A proline near the start of a helix stood out in the site on the target, a VOC family protein. Beside it, methionine, leucines and another proline formed a largely nonpolar surface, against which a helical minibinder of 75 residues was modelled.

Target sequence: MKIESLDHLVLTVADIERACIFYEAVLGMEHVEADGRHALHFGTQKINLHQKDHTFEPKARHPAPGSADLCFLTAVPMPDVLTHLARCDVPLVEGPVGRSGATGPLLSVYVRDHDENLIEISNLVR

Starting binder sequence: QSEEDDEEARELLQMIFEAAAFNGKSWKEVLPEVIKELSDREIKLIRNYMKKNLSPSHVEFFEKLAKKYGKALNQ

A model of the two together, with the target as the first chain:
């Protein structure tokens, strides 16, 4: 048995429209709606969104807004990431700071979305 | 400041961030050593870029360290 990649994850959100605004404007993801379902696409992955008051089965045992801690990679240089966050009025939780990533060192900053999920935005170093 | 000056400032700032990443540290932790190696001109370029493009807290921290190590700043 060998897992190759993460195809998608689910976020349970308090407000799908606000989540879409954040992830589209701040992180440059693409919102896709089909068959009453909402997703945010980026690279070769997606995030499926569940409204906390109207979730779909099967689901996580404790689907709660604000329970996620996620790291996203970008090729956008960190000075430009910081300028973009400032223009979006998104405060930093921490960074820029060095971290260990899955494939090597990361240069990271941390922010929060509207549900207080922890969002790490990172460049691969070298 | 000119577009060329802003590009130089961005590159210097990126160098500081990469030093942090290689050492597993915050940019604030590596900045004291890096500031000693920068000329007054380079420090002014970074400060002016940060004032235009980054948050006030980044600028305040950078200016505080630059003054601590005797670097000249335009007011």

All structures were computed, and the effect of each mutation was inferred from those predictions rather than measured.

In the starting complex, the binder's first helix ran from target Pro79 to Val125, and the following loop and the start of the second helix met target Pro96 to Gly98. The third helix and the residues just beyond it contacted target Leu82, Thr83 and Leu92. Each mutant was made from and compared with the reference, the best design up to that point. All mutations were in the binder.

The Phe17 to Met mutant was predicted to bind far less strongly and was not kept. From the first helix, the phenyl ring had rested against target Met78, Pro79, Leu82, Pro96 and Leu107. With methionine, the binder could not be placed reliably. A flexible chain, although nonpolar, was presumably a poor substitute for a broad, rigid ring.

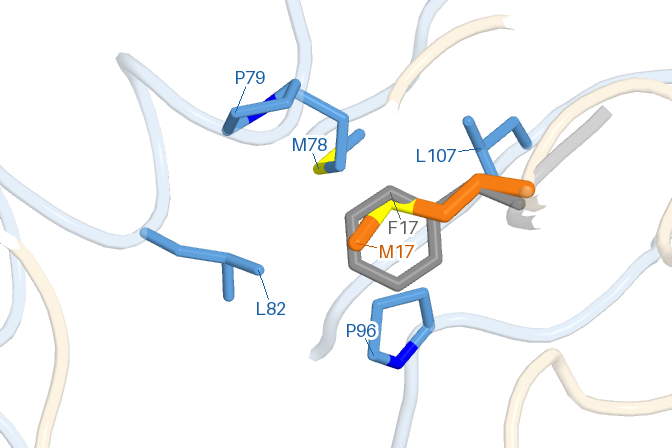
Phe17 to Met, with the old side chain gray, the new one orange, and target Met78, Pro79, Leu82, Pro96 and Leu107 blue. Throughout, dashed lines are the polar contacts of just the one model drawn; the text goes by what most predictions agree on, which may be fewer bonds.

The mutant combining Lys25 to Leu, Ser26 to Leu and Asn53 to Thr lost much of its predicted affinity. Loop residue Lys25 had formed a backbone hydrogen bond with target Gly98, Ser26 had contacted target Val97, and Asn53 in the third helix had bonded through its backbone to target Thr83. No dependable complex emerged, and the loss could not be assigned to one mutation.

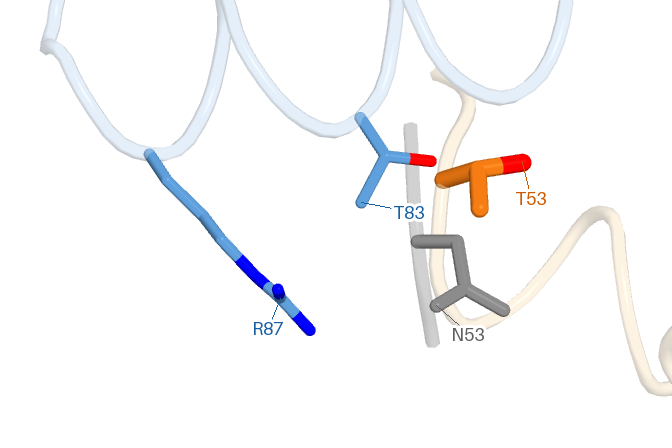
Asn53 to Thr, beside target Thr83 and Arg87.

Following Phe17 to Val, Lys25 to Ile and His58 to Ser, computed affinity turned out far lower, and the binding position became uncertain. The mutations removed the ring at position 17, put a branched residue in the loop by target Gly98, and shortened a fourth-helix side chain that had reached target Leu92. Valine probably covered too little of the nonpolar patch, though its effect was not isolated.

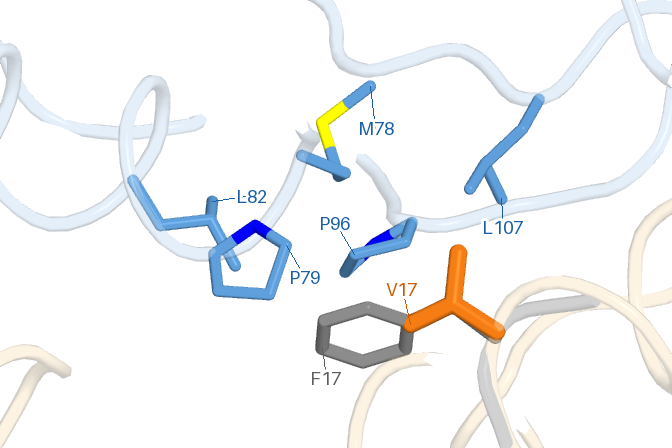
Phe17 to Val, laid onto the earlier design's pose, with target Met78, Pro79, Leu82, Pro96 and Leu107.

Leu13 to Arg, Phe22 to Leu and Gly24 to Ser together made modelled binding much weaker. In the first helix, Leu13 had grazed target Pro79 and Phe22 had lain against target Val125, while loop residue Gly24 had just reached target Gly98. The mutant had no well-defined placement. A charge near the nonpolar patch or the loss of glycine's backbone freedom might have been responsible.

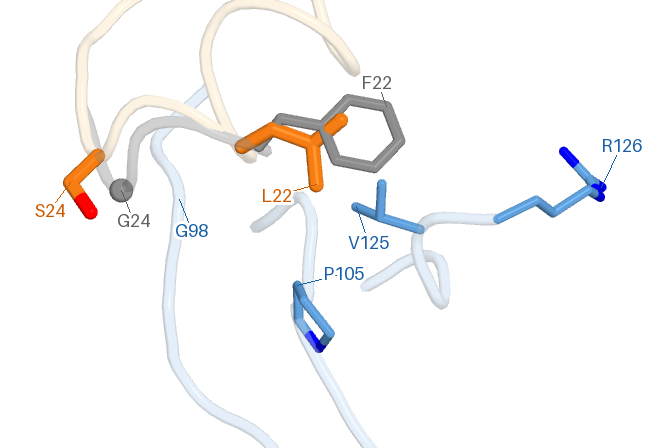
Phe22 to Leu and Gly24 to Ser, near target Gly98, Pro105, Val125 and Arg126.

With Gln14 to Asn and Glu18 to Ile, both in the first helix, predicted affinity increased relative to the reference. The shorter amide kept its contact with target Pro79. Glu18 had made no lasting contact, whereas isoleucine lightly touched target Leu107 and Val125. Replacing a carboxylate with a hydrocarbon plausibly suited these nonpolar neighbours, although the mutations were not tested separately. Both entered the reference.

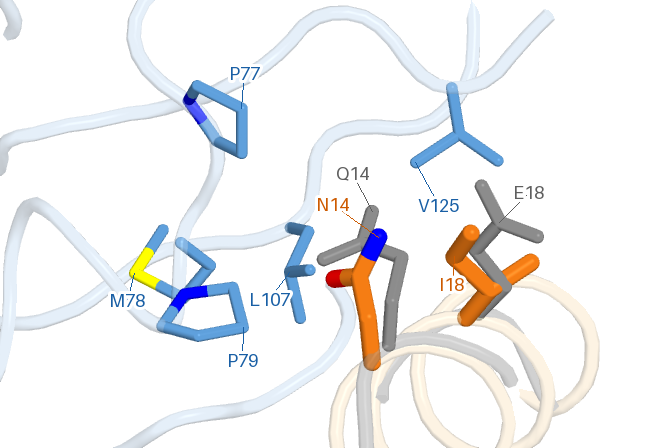
Gln14 to Asn and Glu18 to Ile, with target Pro77, Met78, Pro79, Leu107 and Val125.

The binder carrying Lys25 to Thr roughly matched the reference in predicted binding and was not adopted. The loop's hydrogen bond to target Gly98 persisted, as was reasonable for a bond made by backbone atoms alone. Neighbouring Ser26 lost its contact with target Val97 at no evident cost.

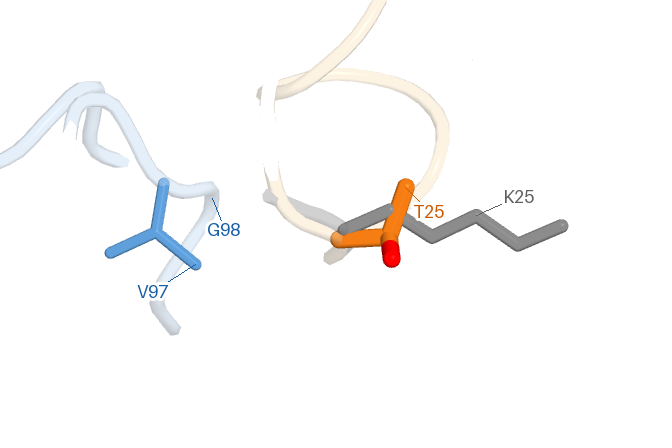
Lys25 to Thr, beside target Val97 and Gly98.

The Phe17 to Leu mutant was expected to bind far less strongly. Where the ring had spanned the target from Met78, Pro79 and Leu82 across to Pro96 and Leu107, leucine gave no trustworthy arrangement. Together with the methionine result, this suggested that hydrophobicity was not enough and that the ring's size and flatness mattered.

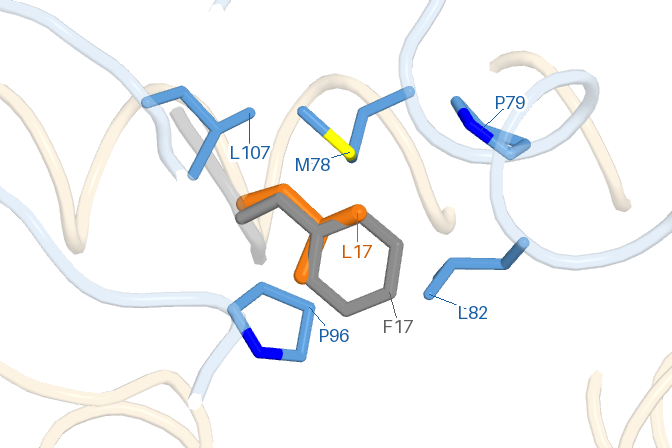
Phe17 to Leu, among target Met78, Pro79, Leu82, Pro96 and Leu107.

The Arg10 to Phe mutant kept about the same predicted affinity. In the first helix, arginine had contacted target Pro79 and formed a salt bridge with target Asp80. Phenylalanine instead lay against both residues and target Pro77. Either the added packing offset the lost charge pair, or that pair contributed little. Arginine stayed in the reference.

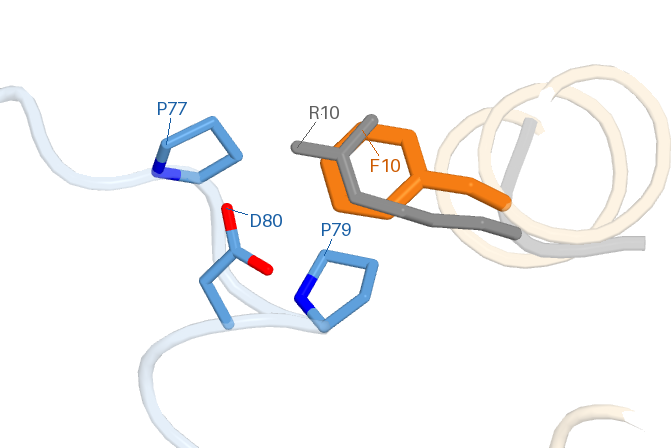
Arg10 to Phe, with target Pro77, Pro79 and Asp80.

Following Phe22 to Arg, computed affinity turned out higher, and this mutant became the reference. At the end of the first helix, arginine preserved the contact with target Val125 and added a hydrogen bond to the backbone of target Arg126, while binder Ala21 lost touch with Val125. Arginine's aliphatic stem and hydrogen-bonding tip probably suited a spot offering both a nonpolar side chain and accessible backbone.

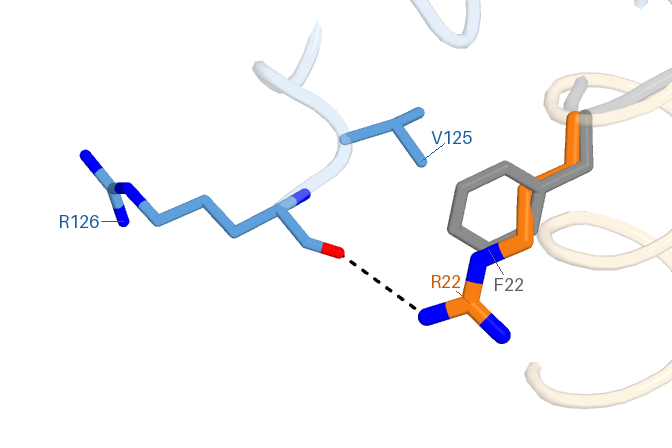
Phe22 to Arg, beside target Val125 and Arg126.

Arg10 to Lys with Ala21 to Val made predicted binding far weaker. Lysine retained the salt bridge with target Asp80 but no longer reached target Pro77. Valine, in the first helix, touched target Val125 as well as Leu107. Elsewhere, binder Ile18 gained packing against Val125 as Arg22 lost it, and binder Tyr49 bonded to the backbone of target Pro79. The binder loop, however, lost its contacts with target Val97 and Gly98, and binder Glu7 approached the like-charged Asp80. The bulkier valine may have shifted the binder, though lysine could not be excluded as a cause.

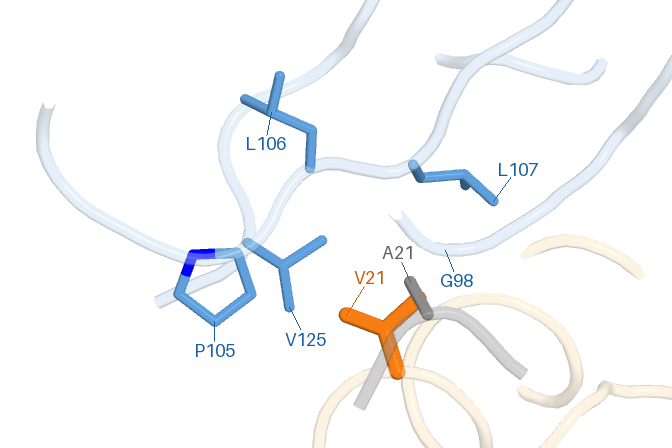
Ala21 to Val, near target Gly98, Pro105, Leu106, Leu107 and Val125.

With Ser26 to Ile, modelled affinity decreased sharply relative to the reference. Both side chains contacted target Val97, and binder Arg10 gained packing against target Asp80, so the contacts did not explain the loss. One possibility was that a β-branched residue fitted the loop's conformation poorly.

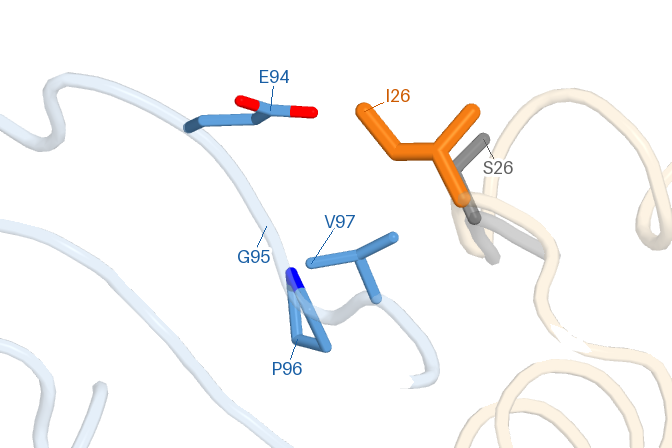
Ser26 to Ile, with target Glu94, Gly95, Pro96 and Val97.

The binder carrying Ala21 to Phe, Tyr49 to Gly and Leu54 to Gln fell far short of the reference in predicted binding and could not be positioned with confidence. Ala21 had sat against target Leu107, Tyr49 in the third helix had skimmed target Pro79, Asp80 and Thr83, and loop residue Leu54 had met target Leu82. Crowding at position 21, a helix loosened by glycine, and a polar group facing leucine were all plausible causes.

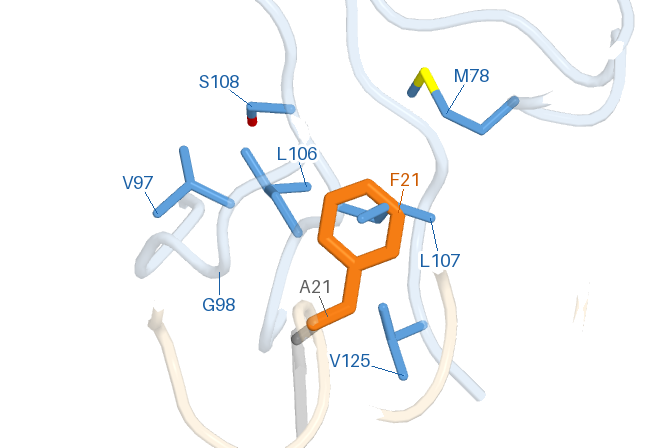
Ala21 to Phe, laid onto the earlier design's pose, with target residues including Met78, Val97, Leu107 and Val125.

The mutant with Arg10 to Gln and Phe17 to Ala was predicted to bind much less strongly and yielded no reliable complex. Glutamine lacked the charge that had paired with target Asp80, and alanine left only a methyl group facing the nonpolar patch. Because position 10 had earlier tolerated losing its charge, the missing ring was the likelier cause.

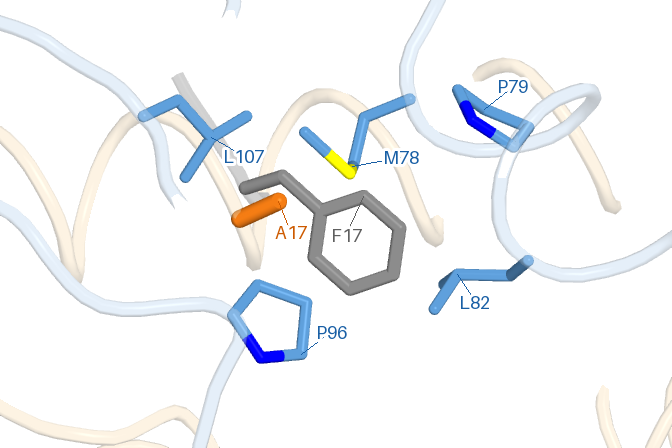
Phe17 to Ala, among target Met78, Pro79, Leu82, Pro96 and Leu107.

The mutant combining Ser26 to Asn, Ser55 to Ala and His58 to Phe gained predicted affinity, and all three mutations were carried forward. The loop contacts changed little: Asn26 still met target Val97, and Ala55, like serine, only brushed target Ala86. In the fourth helix, histidine had contacted target Leu92 alone, whereas phenylalanine also reached Leu82 and Pro96. This wider nonpolar coverage offered a possible explanation, although the combination did not isolate it.

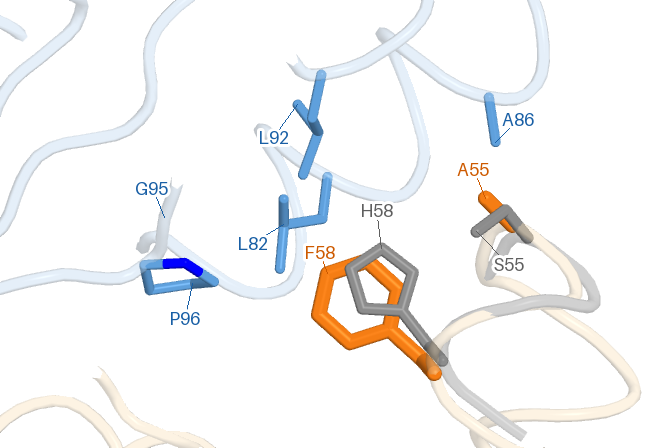
His58 to Phe and Ser55 to Ala, with target Leu82, Ala86, Leu92, Gly95 and Pro96.

Following Arg10 to Met and Leu54 to His, computed affinity turned out far lower, with no settled binding mode. Methionine could not reproduce the salt bridge with target Asp80, and histidine brought a polar ring to where leucine had contacted target Leu82. The earlier tolerance of phenylalanine at position 10 pointed tentatively to position 54.

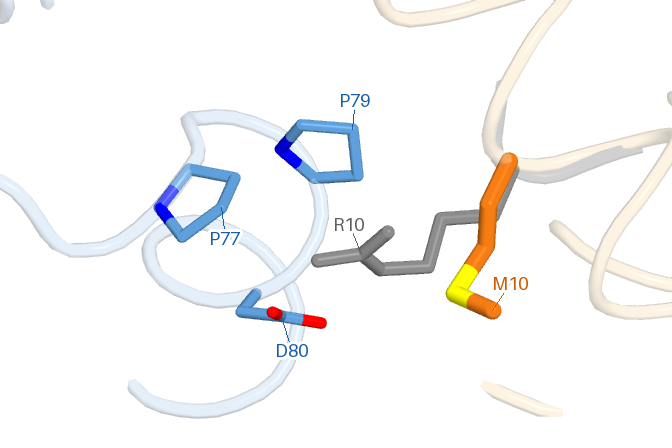
Arg10 to Met, laid onto the earlier design's pose, with target Pro77, Pro79 and Asp80.

Phe58 to Asp made modelled binding much weaker. The ring's contacts with target Leu82, Leu92 and Pro96 disappeared, and aspartate formed no persistent replacement. Target Thr83 also exchanged its hydrogen bond with the backbone of binder Asn53 for one with binder Tyr49. A short, charged side chain was presumably unable to cover this hydrophobic surface and costly to bury against it.

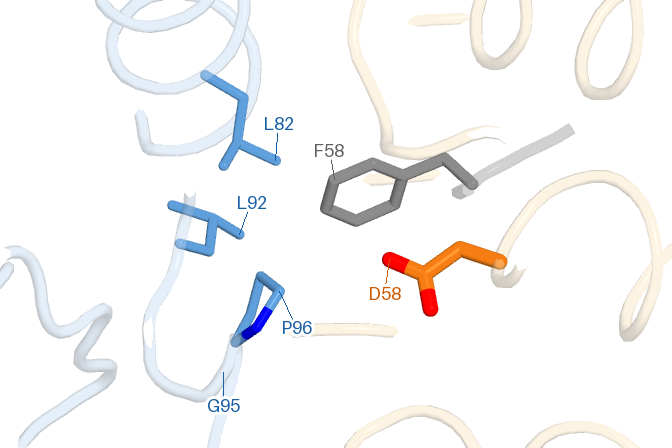
Phe58 to Asp, near target Leu82, Leu92, Gly95 and Pro96.

With Glu3 to Pro, Lys52 to Ala and Asn53 to His, predicted affinity approximately matched that of the reference, which was retained. Positions 3 and 52, in the first and third helices, had no stable target contact before or after. His53 kept the hydrogen bond to target Thr83, which relied on the binder's backbone. The salt bridge between binder Arg10 and target Asp80 was lost, again suggesting that it was dispensable.

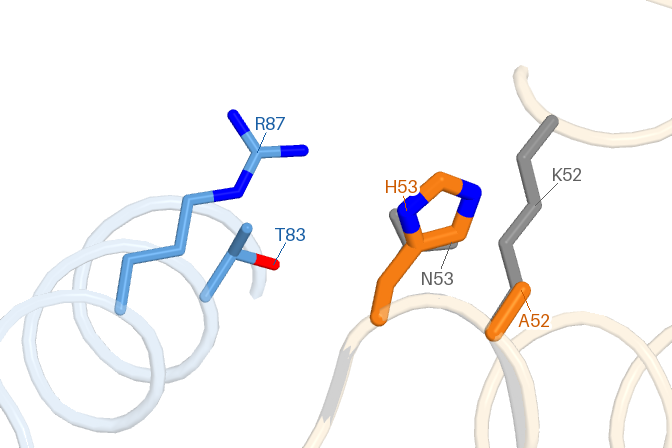
Asn53 to His and Lys52 to Ala, beside target Thr83 and Arg87.

The best design overall carried Gln14 to Asn, Glu18 to Ile, Phe22 to Arg, Ser26 to Asn, Ser55 to Ala and His58 to Phe. It was predicted to bind far better than the starting binder, and its interface was modelled with confidence.

Final binder sequence: QSEEDDEEARELLNMIFIAAARNGKNWKEVLPEVIKELSDREIKLIRNYMKKNLAPSFVEFFEKLAKKYGKALNQ

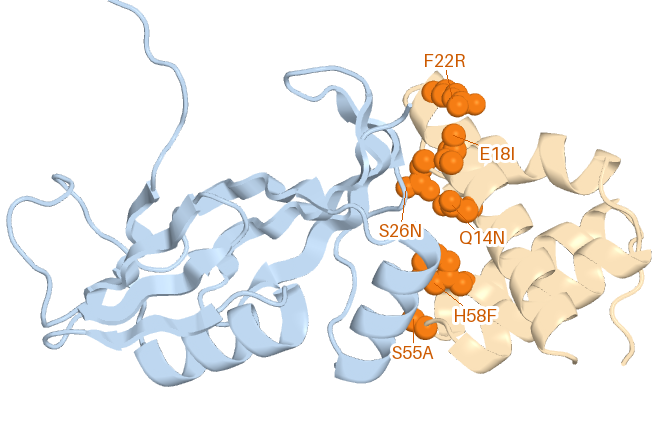
The whole final complex, with the target pale blue, the binder pale orange, and side chains differing from the start as orange spheres.

The predictions favored a binder that covered the target's nonpolar surface with two aromatic rings: Phe17 against target Met78, Pro79, Leu82, Pro96 and Leu107, and Phe58 against target Leu82, Leu92 and Pro96. At the edge they favored binder Arg22, which combined packing against target Val125 with a hydrogen bond to the target backbone. The preferred design also had a small Ala21 against target Leu107, nonpolar Leu54 against target Leu82, and Asn14 with Ile18, although the evidence for these came only from combined mutations.

Backbone hydrogen bonds joined binder positions 25, 27 and 53 to target Gly98, Pro96 and Thr83, respectively. Threonine was tolerated at 25, histidine at 53, and phenylalanine in place of the salt-bridging arginine at 10. The predictions disfavored methionine or leucine at 17, isoleucine at 26 and aspartate at 58 and, less certainly, small side chains at 17, added bulk at 21 and polar residues at 54.